Student: The target chain ends in a leucine, just after two tyrosines. What is this protein, and how does the nanobody meet it?

Target: MIEVVVNDRLGKKVRVKCLAEDSVGDFKKVLSLQIGTQPNKIVLQKGGSVLKDHISLEDYEVHDQTNLELYYL

Starting nanobody: ELQLVESGGGLVQAGGSLTVSCAASGFPVSSVVVGWSRQAPGKERELVAMIILDGEKKYADTVEGRFTISRDNAKNTLYLQMNSLKPEDTAMYYCVAQVLVVDGDWAWIQEYWGQGTQVTVSG

The two are predicted to dock like this:
């Protein structure tokens, strides 16, 4: 169990608990429920690149307390 | 060619109101995510308002309730109405467009910025 920090870039940081083995797509579903949006309306960036839905958080080196940036579409 | 040109900045007293405008060309303002960012002297840029593709408006906590973002699709223009202005709102205000770019297996958010319009709140 890890906690990932998502910066909505509007001054809010959203903390999401998940497993490192989770896919980005499944992580986005949990995040979207927490912030009241749909997974297809957002993308997450790490290091200037959009994270693909089918790849795991751990494959992107997302760890406990990692910061991700949220962009609305 | 994609262009964003801000206007309407100026000097205003605290408690006052001002609307800044952004004329867009080369793309419809309704076709991309658009917003306003600001940068005060010696500070980092901060996003203050945006309209996402479904038309939903989002605001930074520091301006919510005081600022209103809107757009006029017929004029291809984005607006920011600023009320109850404070000296802390003094900044260069930039119109921003965000486009998701996909090139093969890679994707990123490409941002386009105008040259900015200065808003100065005195008193």
């Amino acid at each position: 169990m890890i906690e990932v920090v998502v910066n909505d870039r509007l001054g809010k940081k959203v903390r999401v608990k998940c497993l490192a083995e989770d896919s980005v797509g499944d992580f986005k579903k949990v995040l979207s429920l927490q912030i009241g949006t749909q997974p297809n309306k957002i993308v997450l960036q790490k290091g200037g690149s959009v994270l693909k839905d089918h790849i795991s958080l751990e494959d992107y080196e997302v760890h406990d307390q990692t910061n991700l940036e949220l962009y609305y579409l | 060619e994609l262009q964003l040109v801000e206007s309407g900045g100026g000097l205003v007293q605290a408690g006052g109101s001002l609307t800044v405008s952004c004329a867009a060309s080369g793309f419809p303002v309704s076709s991309v995510v658009v917003g306003w960012s600001r940068q005060a002297p010696g500070k980092e840029r901060e996003l203050v308002a945006m309209i996402i593709l479904d038309g939903e408006k989002k605001y930074a906590d520091t301006v919510e309730g005081r600022f209103t973002i809107s757009r006029d699709n017929a004029k291809n223009t984005l607006y920011l109405q600023m009320n109850s202005l404070k000296p802390e709102d003094t900044a260069m205000y930039y119109c921003v467009a965000q486009v998701l770019v996909v090139d093969g297996d890679w994707a990123w958010i490409q941002e386009y910025w105008g040259q900015g319009t200065q808003v100065t709140v005195s008193g």

Tutor: It is HUB1, a ubiquitin-like modifier from Saccharomyces cerevisiae. Every structure and binding outcome here is a prediction, with no measurement behind it. Numbering runs sequentially along each chain, not by an antibody scheme.

That leucine, target L73, lies against binder V33 in CDR1 and L53 in CDR2. CDR2 also covers target Y72, the framework meets target L10, and CDR3 reaches across target Y71, V43 and V50.

Student: Is M50Y in the binder likely to harm binding?

Tutor: Yes, it is predicted to be harmful, so the starting design remains the running best. The CDR2 methionine rests against target Y72, whereas tyrosine only grazes target R9. Binder L47 and K58 also lose target L10. The rigid ring may fit poorly here, despite new salt bridges elsewhere.

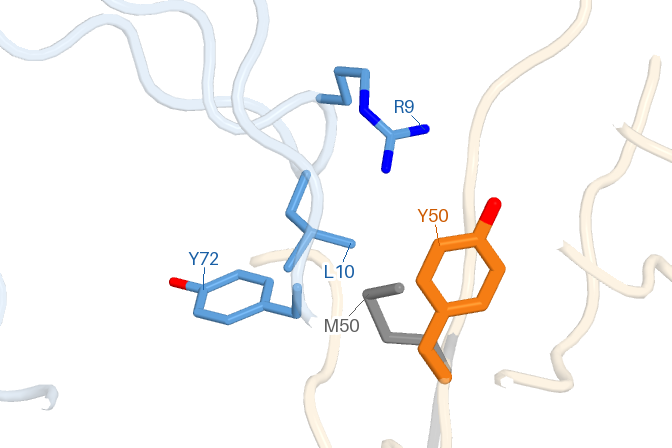
M50Y with target R9, L10 and Y72, showing the old side chain in gray, the new in orange and target residues in blue. Throughout, dashed lines are the polar contacts of just the one model drawn; the text goes by what most predictions agree on, which may be fewer bonds.

Student: Do L53W, K58Y and Q98E compromise binding relative to the running best?

Tutor: Yes, they compromise predicted binding and are dropped. In CDR3, E98 turns a hydrogen bond to target R9 into a salt bridge. But the W53 side chain leaves target L73 for K41, and Y58 loses target L10. Lost hydrophobic contact may outweigh the charge pairing, though no single change can be blamed.

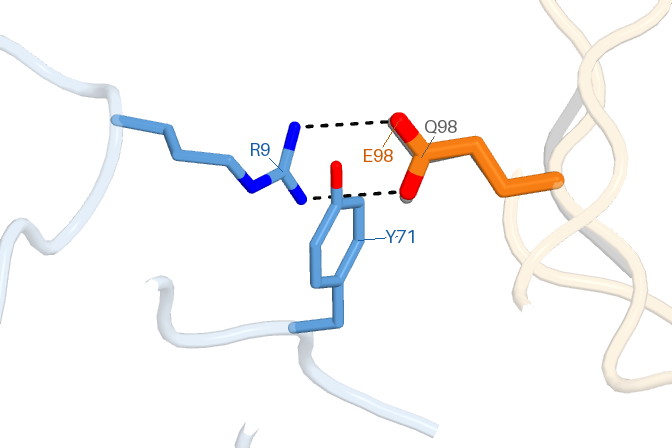
Q98E with target R9 and Y71.

Student: Suppose A107F, I109T and E111Y were present. Would this be a poorer binder?

Tutor: Yes, a far poorer one in the prediction, so none is kept. These CDR3 positions previously supply A107's backbone bond to target V50, I109's contact with target V43 and Y71, and E111's light touch on target R9 and Y71. The changed binder cannot be placed reliably, so no new contacts explain the loss.

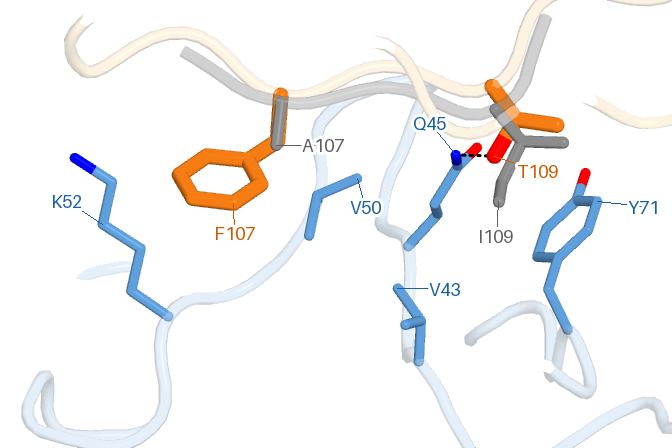
I109T and A107F with target V43, Q45, V50, K52 and Y71.

Student: Would W106R count as an affinity-maturing change?

Tutor: Yes, predicted affinity improves, and this becomes the running best. The CDR3 tryptophan has no lasting contact with the target, and arginine only brushes target S49, which explains little. Perhaps an exposed loop position is better served by a polar side chain than by a large aromatic one.

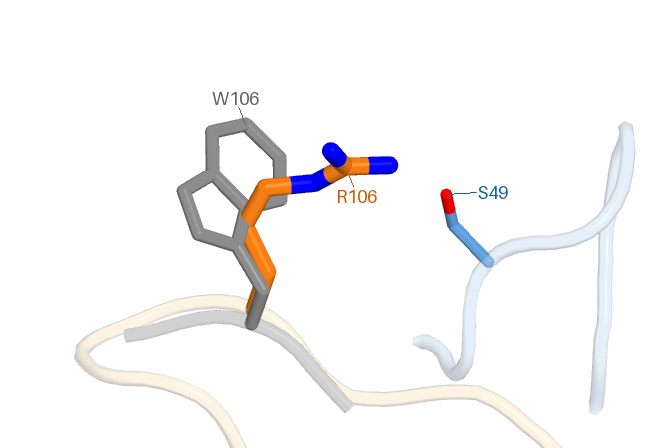
W106R with target S49.

Student: Are I52T, K58R and A107E likely to be harmful?

Tutor: Yes, they are expected to hurt slightly, and the running best stands. R58 adds a hydrogen bond to target Y72, and E107 a salt bridge to target K52. However, the smaller, more polar T52 gives up most of isoleucine's contact with Y72, and binder D61 loses its salt bridge to target K12.

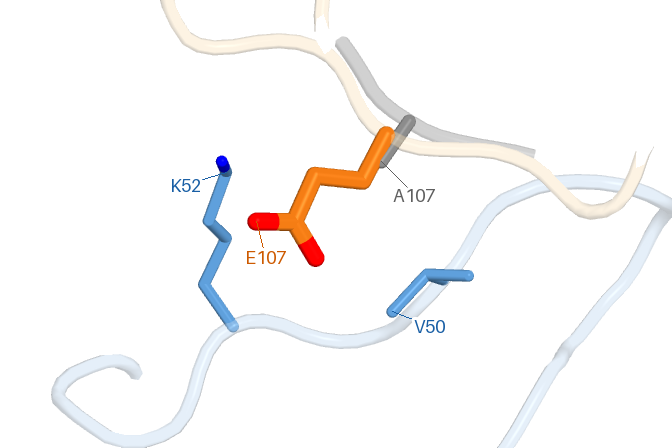
A107E with target V50 and K52.

Student: Does V33P compromise binding?

Tutor: No, it roughly matches the running best in the prediction, and is not adopted. Proline, small and nonpolar like valine, still sits against target L73. Binder M50 loses target Y72 and binder D61 loses target K12, at no evident net cost.

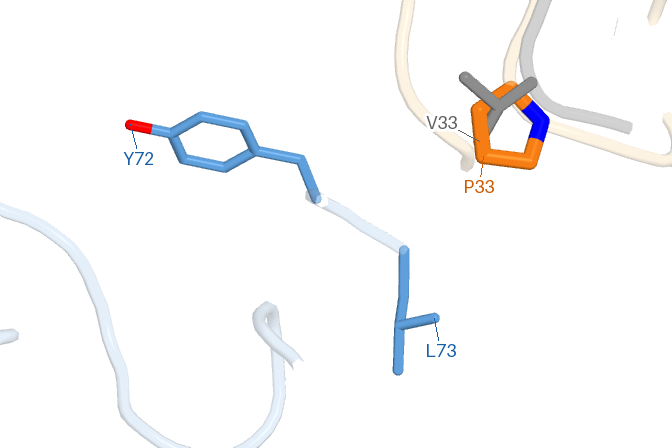
V33P with target Y72 and L73.

Student: Suppose V33P came with Q98F and A107E. Would the binder be poorer?

Tutor: No, it is predicted to be better, and all three join W106R in the running best. Each position keeps its target partner: P33 has L73, F98 has Y71 and E107 has V50. Binder R106 gains a hydrogen bond to the backbone of target G48. Phenylalanine plausibly suits a neighbouring tyrosine ring, but this design cannot apportion the credit.

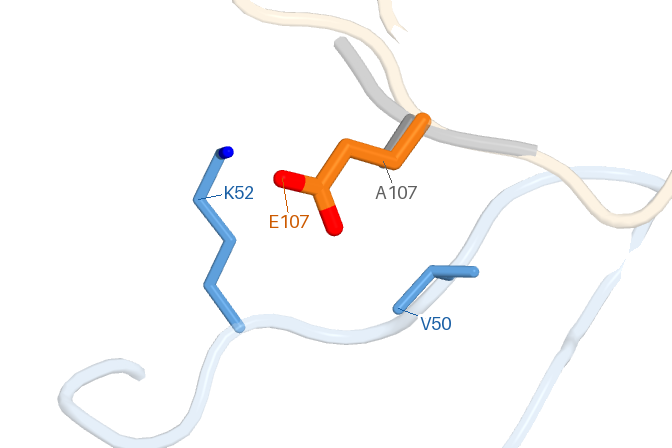
A107E with target V50 and K52.

Student: Would K58V, L100W and D105W mature affinity?

Tutor: No, they erode computed affinity severely and are discarded. V58 retains target L10 and Y72. In CDR3, W100 spreads over target V43, V50 and L73, where leucine only skims V50, while W105 loses aspartate's backbone hydrogen bond to target K52. The contacts don't explain so large a fall, a reminder that added contact need not help.

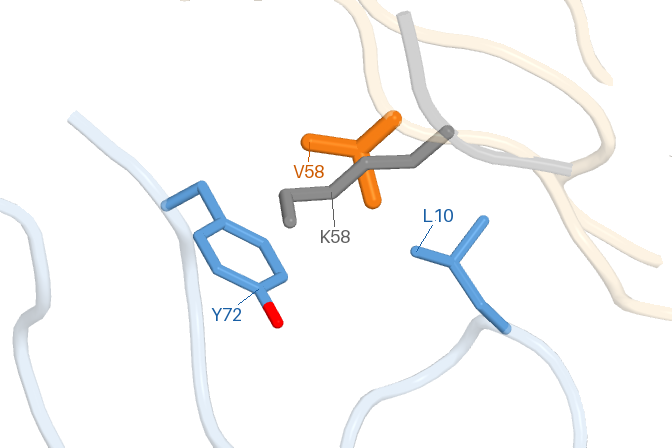
K58V with target L10 and Y72.

Student: Is K58R alone likely to harm binding?

Tutor: Yes, harm is predicted, so lysine stays. Lysine lies against both target L10 and Y72; here arginine hydrogen-bonds to Y72 but leaves L10. Bonds to target L73, K12 and G48 also disappear. Since both side chains are positive, shape probably matters more than charge in this loss.

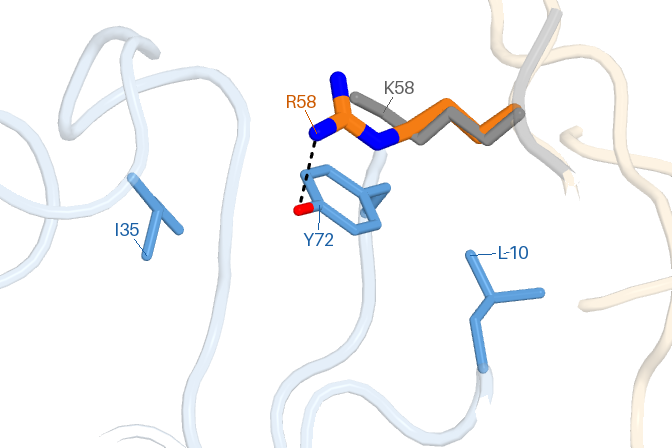
K58R with target L10, I35 and Y72.

Student: Does the reversal F98Q compromise binding?

Tutor: Yes, modelled binding suffers, and F98 is retained. Glutamine still contacts target Y71, but binder M50 loses target Y72, and hydrogen bonds to target L73 and G48 go. This isolates a benefit of phenylalanine, whose ring may seat against Y71 in a way that steadies the wider interface.

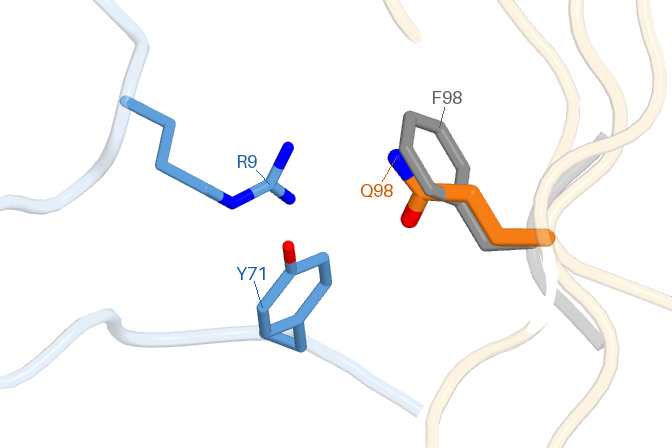
F98Q with target R9 and Y71.

Student: Suppose I52V, V102T and R106D were present. Would the binder be poorer?

Tutor: No, it is expected to be about as good, and the running best is unchanged. V52 loosens the contact with target Y72, and CDR3 position 102 has no stable partner before or after. D106 loses arginine's hydrogen bonds to target G48 and S49, suggesting that they are dispensable, at least in this combination.

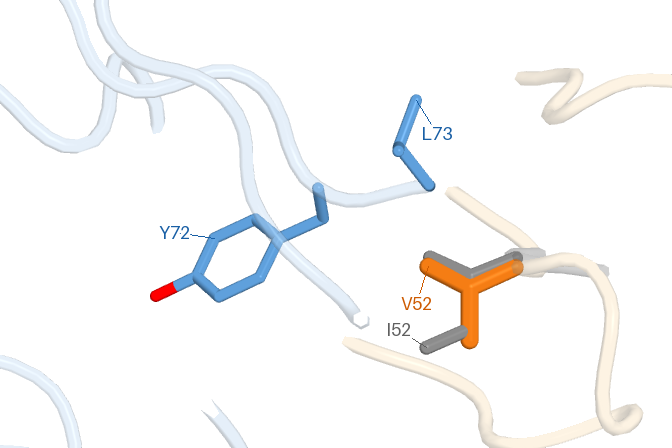
I52V with target Y72 and L73.

Student: Would L53M be an affinity-maturing change?

Tutor: No, predicted affinity stays about flat, so leucine remains. Methionine preserves both the side-chain contact and the backbone hydrogen bond with target L73, although binder D61 loses target K12. A similarly sized nonpolar chain seems to do the same job.

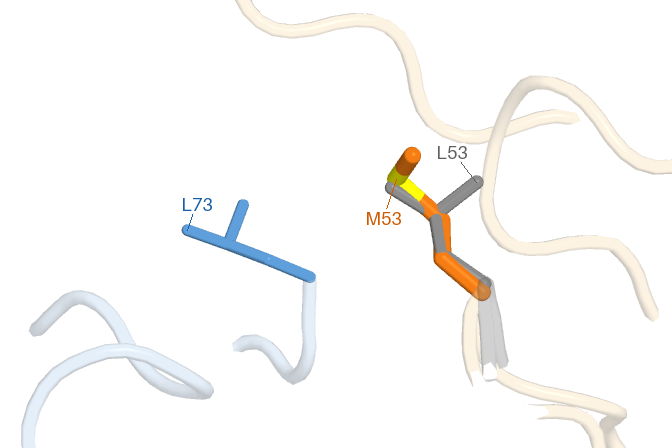
L53M with target L73.

Student: Is E107W likely to be harmful?

Tutor: No, it is predicted to be neutral, and is not carried forward. Both residues lie against target V50 and bond to it backbone to backbone; tryptophan also reaches target K52. A main-chain bond can survive very different side chains, which may explain the tolerance.

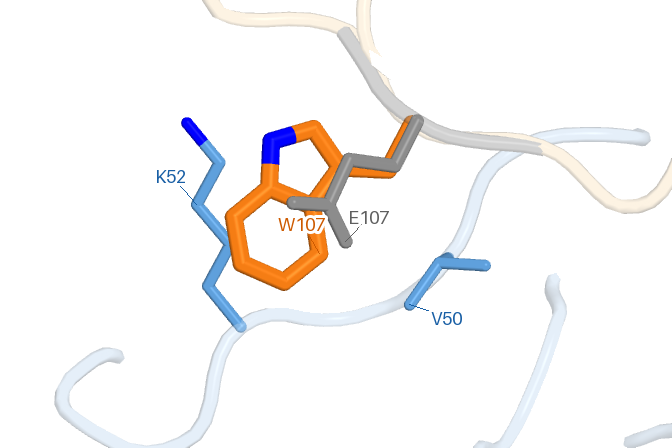
E107W with target V50 and K52.

Student: Do F98Q, D105W and R106H compromise binding?

Tutor: Yes, they weaken computed binding and are set aside. Q98 still meets target Y71, and W105 keeps the backbone bond to target K52. H106 rests on target S49 without arginine's hydrogen bonds. Binder M50 again loses target Y72, as with F98Q alone, so that reversal could account for the decline.

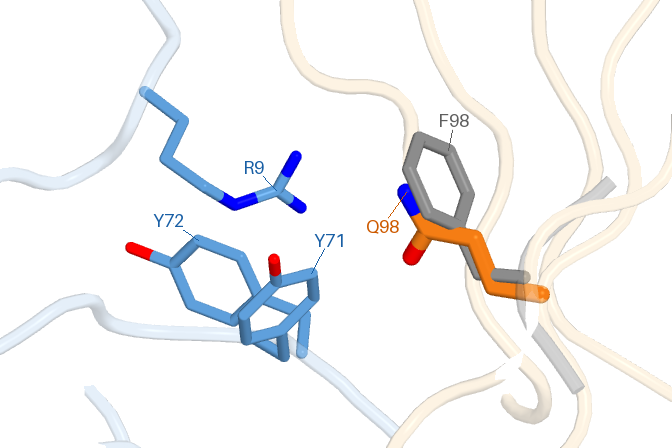
F98Q with target R9, Y71 and Y72.

Student: Suppose L53F, K58Y and I109H were present. Would this be a poorer binder?

Tutor: Yes, it is predicted to be far poorer, and the running best holds. The original residues touch target L73, L10, Y72 and the patch of V43, Q45 and Y71. The new placement is too uncertain to interpret. As with I109T, a more polar residue replaces an isoleucine facing largely nonpolar surface, a plausible cause that neither design isolates.

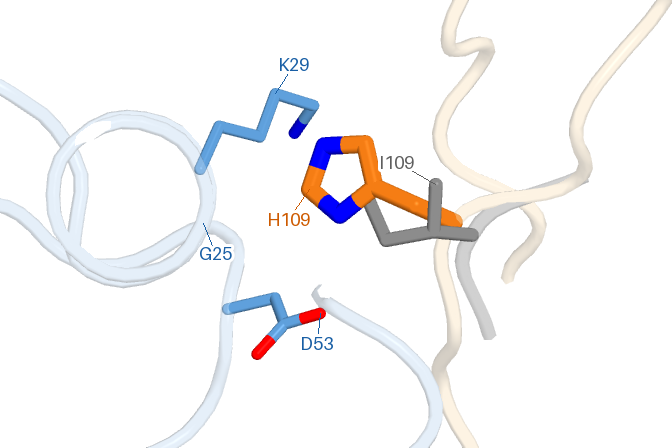
I109H, with the old binder laid onto the new pose, and target G25, K29 and D53.

Student: Would L53Y, R106T and W108Y mature affinity?

Tutor: No, they erode predicted affinity and are not kept. Y53 retains its backbone bond to target L73, but its ring turns to target T37 and K41, and binder D54 loses its salt bridge with K41. T106 gives up the hydrogen bonds to target G48 and S49, while position 108 stays peripheral. As with L53W, a bulky ring may fit poorly beside L73.

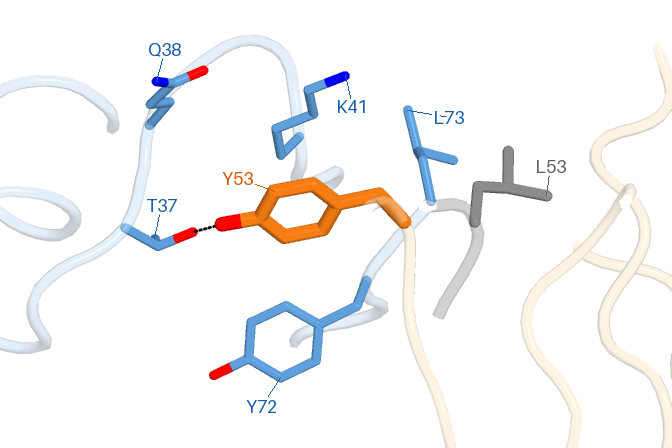
L53Y with target T37, Q38, K41, Y72 and L73.

Student: Are P28A, I52A and K57T likely to harm binding?

Tutor: No, they are predicted to help, and this becomes the running best. Neither position 28 in CDR1 nor 57 in CDR2 engages the target consistently, before or after. A52 loses isoleucine's contact with target Y72 and just grazes target L73. The contacts don't explain the gain; an effect on loop shape is only a guess.

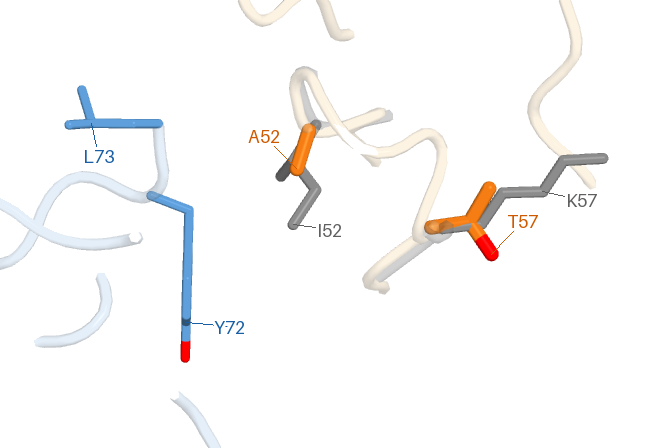
I52A and K57T with target Y72 and L73.

Student: Which design is best overall?

Tutor: That one, carrying P28A, V33P, I52A, K57T, Q98F, W106R and A107E. It is predicted to bind far better than the start, with a confidently modelled interface.

Final nanobody: ELQLVESGGGLVQAGGSLTVSCAASGFAVSSVPVGWSRQAPGKERELVAMIALDGETKYADTVEGRFTISRDNAKNTLYLQMNSLKPEDTAMYYCVAFVLVVDGDREWIQEYWGQGTQVTVSG

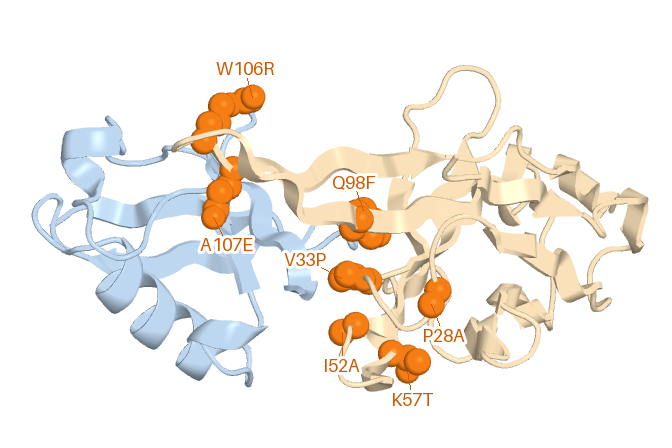
The final complex, with the target pale blue, the binder pale orange and side chains that differ from the start as orange spheres.

Student: So what does this target want from a binder?

Tutor: The predictions favor nonpolar cover for its C-terminal residues: binder F98 and I109 against target Y71, M50 against target Y72, and proline or valine at 33 with leucine or methionine at 53 against target L73. They also favor lysine at 58, spanning target L10 and Y72.

Around that core, binder D54, D61 and E111 pair with target K41, K12 and R9 respectively, and the CDR3 backbone bonds to target Q45, V50 and K52. Binder position 107 accepts varied side chains, 52 can be small, and 106 does better with arginine than tryptophan.

The predictions disfavor tyrosine at 50, arginine at 58 and glutamine at 98, each seen as a single change. On the weaker evidence of combined changes, they also argue against aromatic rings at 53 and polar replacements for I109.